The binder covers a patch of a helix-turn-helix transcriptional regulator from Eubacteriales. The patch takes in a helix near the start of the chain, the loop after it, and an acidic stretch farther along.

Target sequence: MDKMKVTAFVLQRISELRLQKGVSEKQMSREIGRSASYLSAMINNKSLPSLATLIEICDYLEVTLEEFFSADYENPVRVNRLVAQARRLTDEELDMLTHLAEHMNRLKEE

Starting antibody Fv: VH: EVQLLESGGGLVQPGGSLRLTCATSGFTISKYAMSWVRQAPGKGLEWVSSYSRLKGRTYYADSVKGRFTISRDNSKSTLSLHMNSLRAEDSALYFCAKENWRTSPFYLSVSWGQGTLVTVSS VL: DIQMTQSPSTLSASVGDRVTITCRASQSIEEILAWYQQKPGKAPKLLIYTASNLASGVPSRFSGSGSGTEFTLTISSLQPDDFATYYCQHRNNHKLTFGQGTKVEIK

Predicted complex (target, then binder):
């Protein structure tokens, strides 16, 4: 696991969700019970928050940890439709679907 | 496929009470923040109240704080606004609104119902 | 609390004109600003989100710009269908703040 890539993802996601909530870094820092410079310092130092701190941040940002780490795809409606159908499939059917998707991805790289 | 249908508006005397209901379909109501926004005849849009996603925190405009109560029923997929101590200035078309959002990238928009009219008149 | 002030309150313009509506925030809101169009008797319709991003299905003659405290909505070539009232809107922790609106009249 590349710690630098994980840190960049976490800090970017925190910033995106903060802006979506409509609060400044200083406001968020104070409202999660930290100094006013907490978020700016974390971002500037490229510091990964502890799990306990991330849970507090997610609670403040009104997202679950699952949602926090989820990525949107270019076609999220179609991806979500696919996921909804896949939940109804057997393990064997899921394996077939996974192999098809892997095959299609390999073709794109050629 | 997202549908928001407001109801419960009507004529009420000053000091009276009224309960607005927003019936929703096409989404899981608890996953999205929801709001009431009103518009007096010939006037602009005015935010009234919001109900946050997940934990259900509530927010009120200063003009209605202490008089209005927002609530959500997840099993019935409804948002409600209980209005007490109504005043003439509360007369408006009341819209139910659903906040749209994504985990990434930023997406800030609102889906609207067609509104229910509240008239406070002696 | 953050206040949003639109200008002008009303404007009259001819088809084909370039129209600019401004919105000022009482303190920095970064780029967290949306523009809505509302026609009489109808619910508002999203035009622009996050200051400059065009919403799905909105004609390309609409554009938004700005950050911090000053924002503009521009209609590059006004069409008859653009008769409406326009609102800027900011969201701060689920508190929605609307500008007072700008009515665009077409001759």
């Amino acid at each position: 696991m590349d710690k630098m890539k994980v840190t960049a993802f976490v800090l970017q996601r925190i910033s995106e969700l903060r802006l979506q909530k409509g609060v400044s870094e200083k406001q968020m820092s104070r409202e999660i019970g930290r100094s006013a410079s907490y978020l700016s310092a974390m971002i500037n130092n490229k510091s990964l928050p502890s799990l306990a701190t991330l849970i507090e941040i997610c609670d403040y940002l009104e997202v679950t940890l699952e949602e926090f780490f989820s990525a949107d795809y270019e076609n999220p409606v179609r991806v979500n439709r696919l996921v909804a159908q896949a939940r109804r499939l057997t393990d064997e059917e899921l394996d077939m679907l996974t192999h098809l998707a892997e095959h299609m991805n390999r073709l794109k790289e050629e | 496929e997202v549908q928001l249908l407001e109801s419960g508006g009507g004529l009420v005397q000053p000091g009276g009470s009224l309960r607005l209901t927003c019936a929703t379909s096409g989404f899981t109501i608890s996953k999205y923040a929801m709001s009431w926004v009103r518009q007096a005849p010939g006037k602009g849009l005015e935010w009234v109240s919001s109900y946050s996603r997940l934990k259900g925190r509530t927010y009120y405009a200063d003009s209605v704080k202490g008089r209005f109560t927002i609530s959500r029923d997840n099993s019935k997929s409804t948002l409600s606004l209980h209005m007490n101590s109504l005043r003439a200035e509360d007369s408006a078309l009341y819209f139910c609104a659903k906040e749209n959002w994504r985990t990434s990238p930023f997406y800030l928009s609102v889906s609207w119902g067609q509104g229910t009219l509240v008239t406070v008149s002696s | 609390d953050i206040q949003m002030t639109q200008s002008p309150s009303t404007l009259s313009a001819s088809v084909g004109d370039r129209v600019t509506i401004t919105c000022r925030a009482s303190q920095s809101i970064e780029e967290i600003l949306a523009w809505y169009q509302q026609k009489p008797g109808k619910a508002p319709k999203l035009l622009i989100y996050t200051a400059s991003n065009l919403a799905s299905g909105v004609p390309s003659r609409f554009s938004g710009s700005g950050s911090g405290t000053e924002f503009t909505l521009t209609i590059s070539s006004l069409q008859p269908d653009d008769f409406a009232t326009y609102y800027c809107q900011h969201r701060n922790n689920h508190k929605l703040t609307f500008g007072q609106g700008t009515k665009v009249e077409i001759k």

All structures and outcomes here are computed, and none has been measured in an assay. Heavy- and light-chain residues carry H: and L:, target residues have no prefix, and numbering is sequential along each chain. Each variant is built on the current lead, initially the starting design, and judged against it.

What happens with H:Lys55Arg, H:Phe106Arg, L:Arg91Pro and L:Asn92His together?

Prediction: The combination is damaging, and the variant finds no reliable pose. In the lead, H:Lys55 in CDR-H2 forms a salt bridge with Asp59, and H:Phe106 in CDR-H3 rests against Glu16. In CDR-L3, L:Arg91 hydrogen-bonds to the Gln20 backbone while L:Asn92 only grazes the target. Proline cannot donate that bond, though any of the mutations could be responsible.

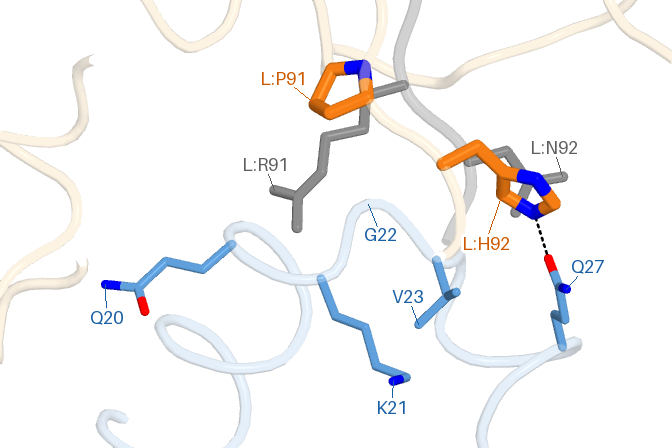
L:Asn92His and L:Arg91Pro near Gln20, Lys21 and Gly22, with old side chains gray, new ones orange and target residues blue. In every panel, a dashed line is a polar contact in that particular model; the description keeps to bonds found in a majority of the models.

How does a variant with H:Trp101Val, H:Thr103His, L:Asn92Val and L:His94Gln fare?

Prediction: These mutations prove damaging, leaving the binding mode uncertain. In CDR-H3, H:Trp101 lies against Gln20, and H:Thr103 touches Glu67 while its backbone bonds to Arg13. L:His94 hydrogen-bonds to Glu62. Valine offers far less surface than tryptophan, which may contribute.

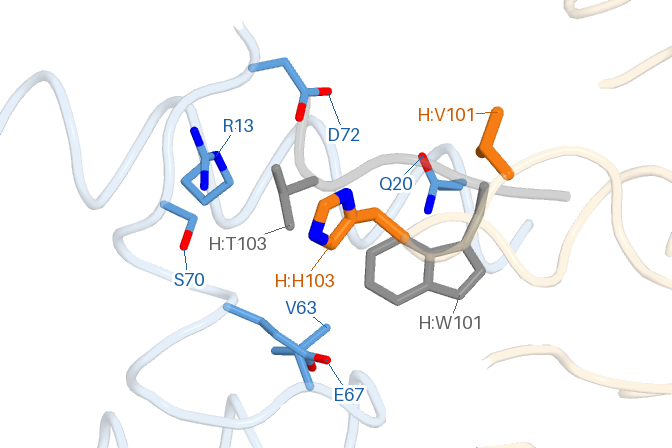
H:Thr103His and H:Trp101Val overlaid on the lead's pose, near Arg13, Gln20 and Glu67.

What does H:Arg102Tyr do in CDR-H3?

Prediction: It is tolerated, without displacing the lead. The arginine has no lasting target contact, and tyrosine just brushes Arg13 and Gln20. As the pose shifts, H:Leu54 meets Glu62 and L:Asn93 meets Val23, but H:Phe106 leaves Glu16, perhaps an even trade.

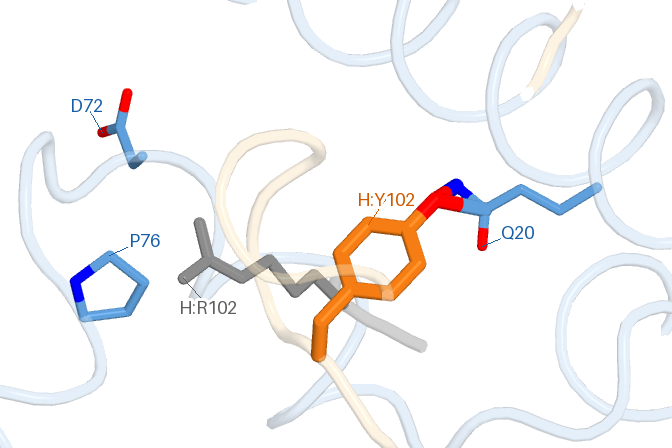
H:Arg102Tyr with Gln20, Asp72 and Pro76.

And reversing the charge there, with H:Arg102Asp?

Prediction: This too is tolerated, and the lead stays. The pose moves, but neither side chain holds on to the target, suggesting that charge matters little here.

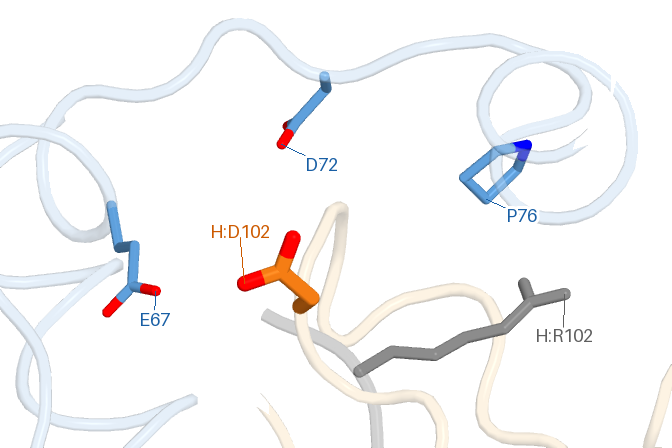
H:Arg102Asp with Glu67, Asp72 and Pro76.

What comes of combining H:Leu54Pro, H:Thr103Asn, H:Tyr107Met and L:Ile32Leu?

Prediction: The result is severely damaging, with no dependable pose. The lead sets H:Leu54 against Val63, and L:Ile32 in CDR-L1 against Leu19 and Gly22. H:Thr103 reaches Arg13 and Glu67, while H:Tyr107 skims Gln20. Proline may distort CDR-H2, but its effect is not isolated.

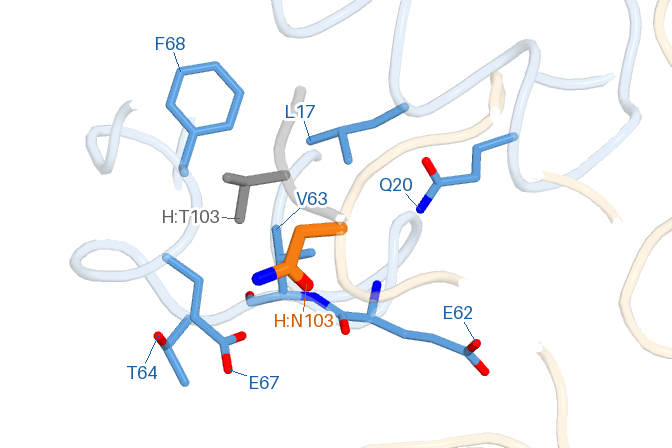
H:Thr103Asn overlaid on the lead's pose, near Gln20, Val63 and Glu67.

How about H:Lys55Gly, H:Arg102Asn, L:Arg91Pro and L:Asn93Leu?

Prediction: This set is damaging, and its placement is unresolved. Glycine cannot keep the Asp59 salt bridge, proline cannot bond to Gln20 as L:Arg91 does, and leucine lacks the amide that L:Asn93 offers Lys21. Losing these polar partners plausibly matters more than replacing the unengaged H:Arg102.

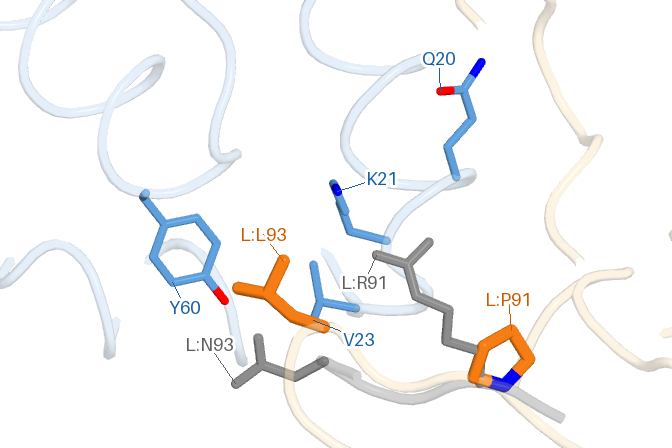
L:Asn93Leu and L:Arg91Pro with Gln20, Lys21 and Val23.

What if H:Arg102Gly removes that side chain altogether?

Prediction: The mutation is advantageous, and this variant becomes the current lead. Neither residue contacts the target steadily, so direct contacts do not explain the gain. The pose shifts, and a smaller residue may let CDR-H3 settle differently.

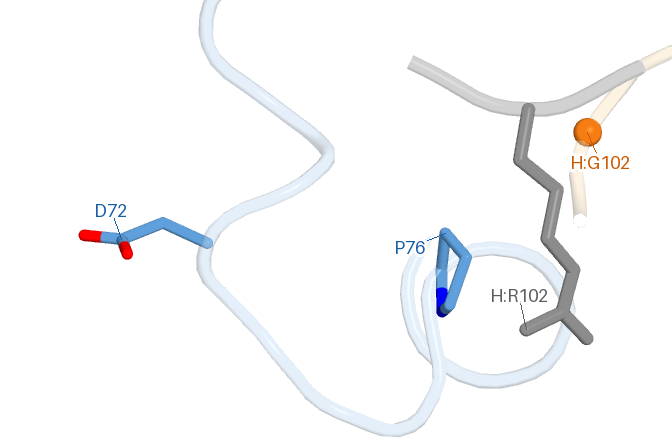
H:Arg102Gly with Asp72 and Pro76.

Where do H:Ser52Val, H:Lys55Arg, L:Arg91Glu and L:Asn93Arg take the design?

Prediction: They are strongly damaging, and no convincing pose emerges. Valine lacks the hydroxyl that H:Ser52 presents to Glu62, and arginine lengthens the partner of Asp59. In this lead, L:Arg91 sits near the like-charged Lys21, while L:Asn93 bonds to Lys21, Gly22 and Glu31. Glutamate might seem to suit Lys21, but any benefit is hidden in this combination.

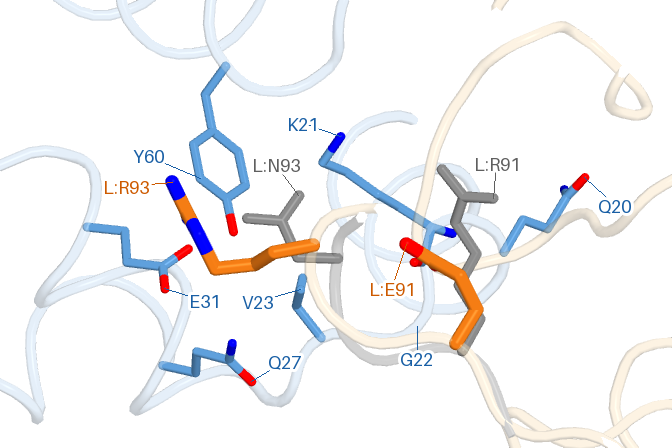
L:Asn93Arg and L:Arg91Glu overlaid on the lead's pose, near Lys21, Gly22 and Glu31.

What follows from H:Arg53Met, H:Phe106Ile, L:Arg91Gly and L:Asn93Leu?

Prediction: Heavy damage follows, with no trustworthy pose. H:Arg53 pairs with Glu67 and bonds to the Glu62 backbone, and H:Phe106 now touches Leu17 and bonds to Gln20 through its backbone. Methionine and leucine cannot reproduce the polar side-chain bonds of H:Arg53 and L:Asn93, and glycine loses the packing of L:Arg91 on Lys21. The blame may be shared.

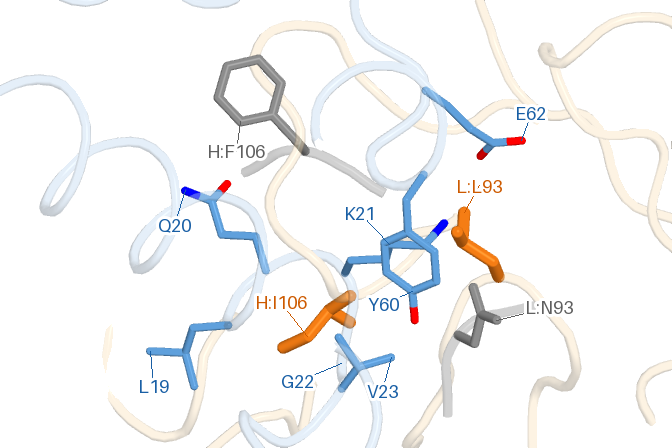
L:Asn93Leu and H:Phe106Ile overlaid on the lead's pose, near Gln20, Lys21 and Val23.

What is the effect of H:Thr103Leu, H:Tyr107Glu, H:Leu108Asn and L:Ile32His?

Prediction: Together they are advantageous, and all pass into the current lead. H:Leu103 reaches Glu67, where threonine had lost steady contact. H:Glu107 gives up the tyrosine's contacts with Gln20, Lys21 and Leu61, and H:108 stays unengaged. L:His32 still covers Leu19 and Gly22, and adds a hydrogen bond to the Gln20 backbone.

In the shifted pose, L:Arg91 and L:Asn92 bond to the backbone of Gln20 and Gly22, although contacts with Leu17, Leu19 and Lys21 are lost elsewhere. Better pairing with the backbone at this helix end may explain the gain, but no single mutation can claim it.

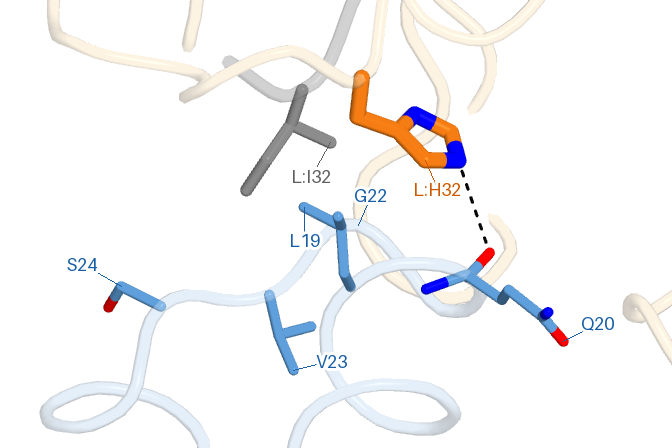
L:Ile32His with Leu19, Gln20 and Gly22.

How does H:Arg53Gln perform on its own?

Prediction: It is severely damaging, and the pose becomes unreliable. Glutamine can donate hydrogen bonds, but it is shorter and neutral. The arginine's charge and reach, which link Glu67 and the Glu62 backbone, therefore appear important.

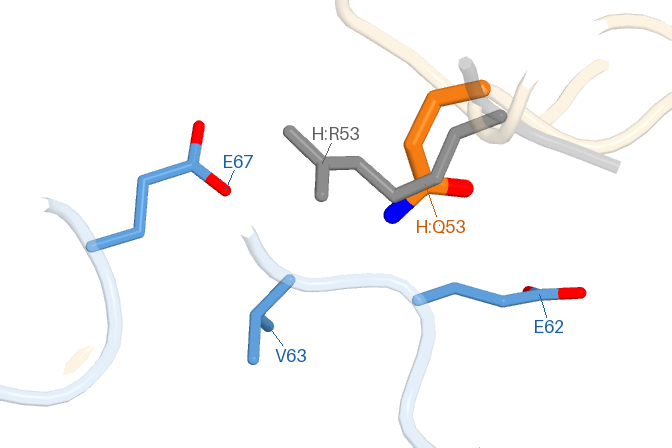
H:Arg53Gln overlaid on the lead's pose, with Glu62, Val63 and Glu67.

What about H:Tyr32His, H:Arg57Lys, H:Ser104Arg and L:His32Arg?

Prediction: The variant suffers major damage. The previously unengaged H:104 gains a salt bridge with Glu16, but lysine at H:57 loses the arginine's bridges to Asp59 and Glu62. In CDR-H1, H:32 loses a faint touch on Glu74. L:Arg32 moves from Leu19 and Gln20 toward Gly22 and Val23, and L:Asn92 loses its bonds as the pose shifts. These losses seem to outweigh the new charge pair.

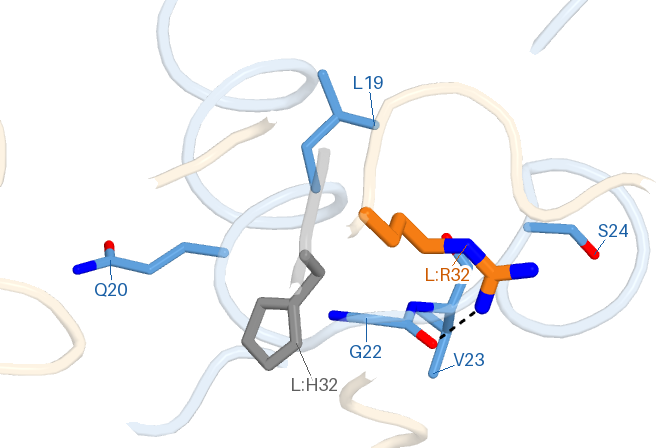
L:His32Arg with Leu19, Gln20, Gly22 and Val23.

What does H:Gly102Ser bring?

Prediction: Serine is advantageous and joins the current lead. Glycine's backbone bond to Gln20 gives way to a light touch, and L:His94 leaves Glu62, but H:Phe106 now settles against Leu19 and Gln20. The benefit is probably indirect, with a small residue helping to position the loop.

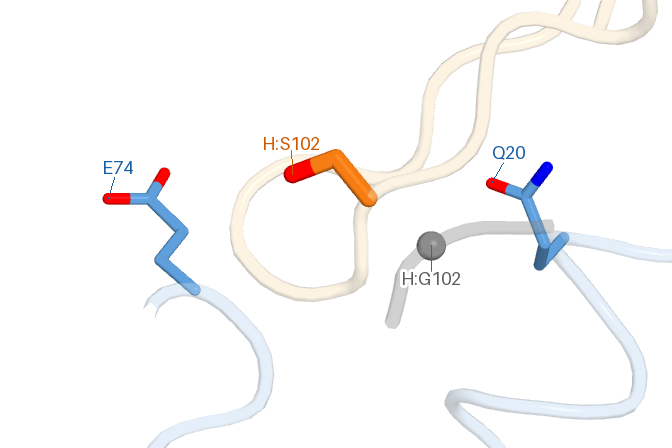
H:Gly102Ser with Gln20 and Glu74.

How do H:Ser52Gly, H:Leu103Asn, H:Glu107Asp and L:Arg91Tyr work together?

Prediction: They are highly damaging, yielding no credible pose. H:Leu103 now nestles among Arg13, Glu16, Leu17, Gln20 and Tyr73, where polar asparagine may pack poorly. Glycine removes the hydroxyl bonded to Glu62, and both H:Glu107 and L:Arg91 are hydrogen-bonding partners of Gln20, so several causes are possible.

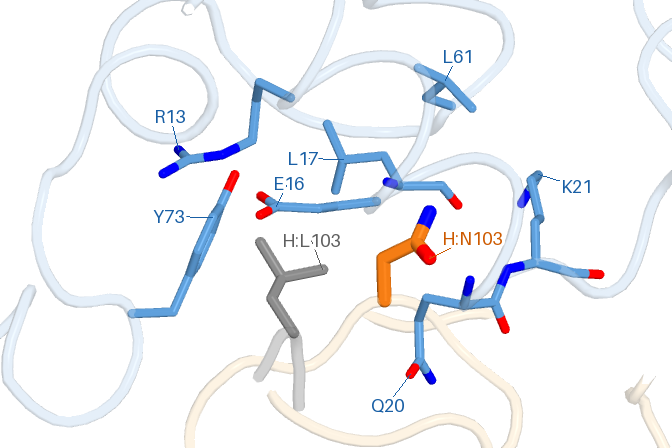
H:Leu103Asn overlaid on the lead's pose, among Arg13, Leu17, Gln20 and Tyr73.

What happens with L:Asn92Val alone?

Prediction: This mutation is strongly damaging. Asparagine hydrogen-bonds to Gln27 and the Gly22 backbone, whereas valine merely leans on Gly22. The pose shifts: H:Leu103 gains a backbone bond to Gln20, but H:Trp101 leaves Gln20 and L:Glu30 loses Arg18 and Leu19. The amide apparently helps hold the wider interface in place.

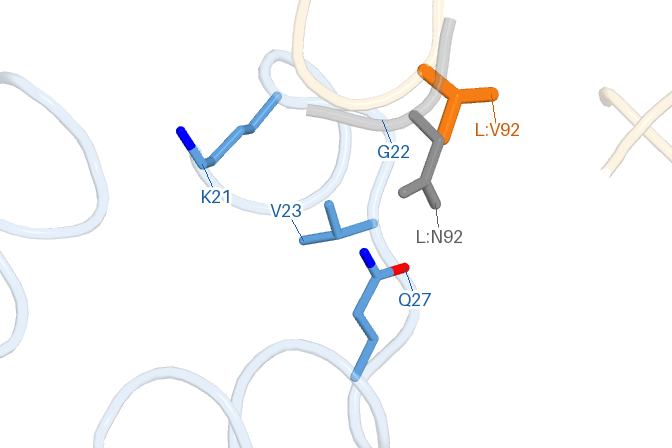
L:Asn92Val with Gly22, Val23 and Gln27.

What results from H:Arg53Phe, H:Leu54Val, H:Leu103Met and H:Phe106Ile?

Prediction: The damage is large, and no pose is well supported. The leucine and phenylalanine replacements stay hydrophobic but reshape the packing on Val63 and the helix around Gln20. Phenylalanine at H:53 cannot pair with Glu67, which could suffice, given the outcome with glutamine.

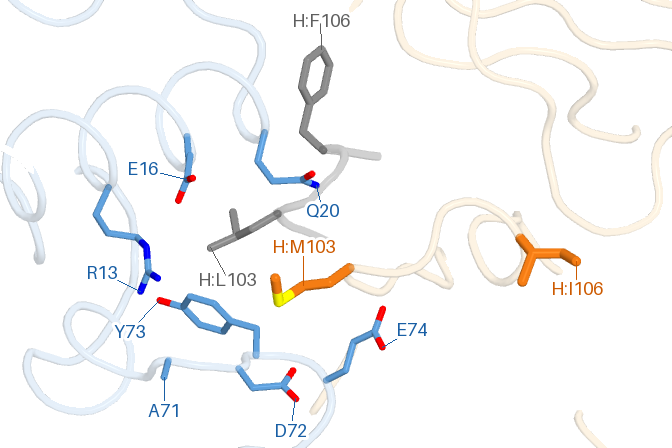
H:Leu103Met and H:Phe106Ile overlaid on the lead's pose, near Arg13, Gln20 and Tyr73.

How does the lead respond to H:Arg57Pro, H:Glu99Ile, H:Ser102Gly and H:Leu103Phe?

Prediction: These are very damaging, again leaving the pose in doubt. Proline cannot bridge Asp59 and Glu62, and phenylalanine may crowd the leucine's niche. H:Glu99 and H:Ser102 only graze Gln20, though glycine at H:102 undoes an earlier gain. Their separate effects are unknown.

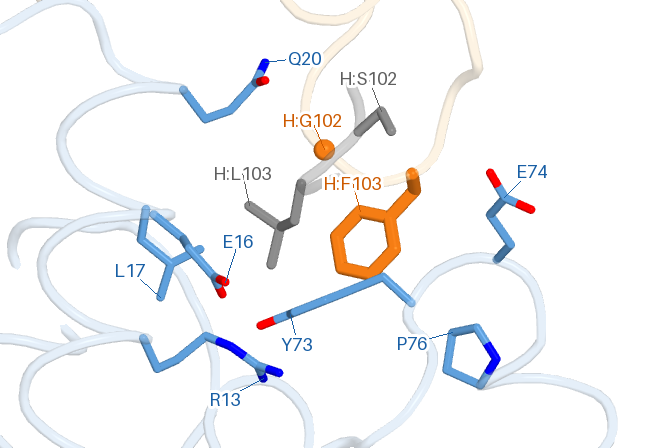
H:Leu103Phe and H:Ser102Gly overlaid on the lead's pose, near Leu17, Gln20 and Tyr73.

The best design overall carries H:Arg102Ser, H:Thr103Leu, H:Tyr107Glu, H:Leu108Asn and L:Ile32His. It is predicted to be far better than the start, with moderate confidence in its interface.

Final sequence: VH: EVQLLESGGGLVQPGGSLRLTCATSGFTISKYAMSWVRQAPGKGLEWVSSYSRLKGRTYYADSVKGRFTISRDNSKSTLSLHMNSLRAEDSALYFCAKENWSLSPFENSVSWGQGTLVTVSS VL: DIQMTQSPSTLSASVGDRVTITCRASQSIEEHLAWYQQKPGKAPKLLIYTASNLASGVPSRFSGSGSGTEFTLTISSLQPDDFATYYCQHRNNHKLTFGQGTKVEIK

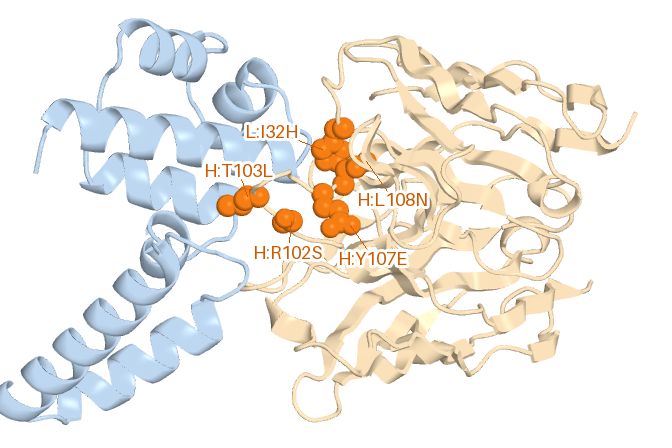
The final complex, with the target pale blue, the binder pale orange and side chains that differ from the start as orange spheres.

At the target's acidic stretch, the predictions favor a positively charged CDR-H2: H:Arg53 for Glu67, H:Lys55 and H:Arg57 for Asp59, and H:Arg57 with the H:Ser52 hydroxyl for Glu62. H:Leu54 covers Val63. Along the helix around Leu17, Leu19 and Gln20, they favor hydrophobic packing by H:Trp101, H:Leu103 and H:Phe106, with a small residue, preferably serine, at H:102. At the helix end and the following loop, they favor hydrogen-bonding side chains at L:His32, L:His90, L:Arg91, L:Asn92 and L:Asn93, with L:Glu30 facing Arg18.

Single mutations give the firmest evidence, and they warn against losing the arginine at H:53 or trading the amide at L:92 for a hydrophobic group. The other preferences rest on modelled contacts and combined mutations, which also argue against prolines at contact positions and against changing several established polar partners at once.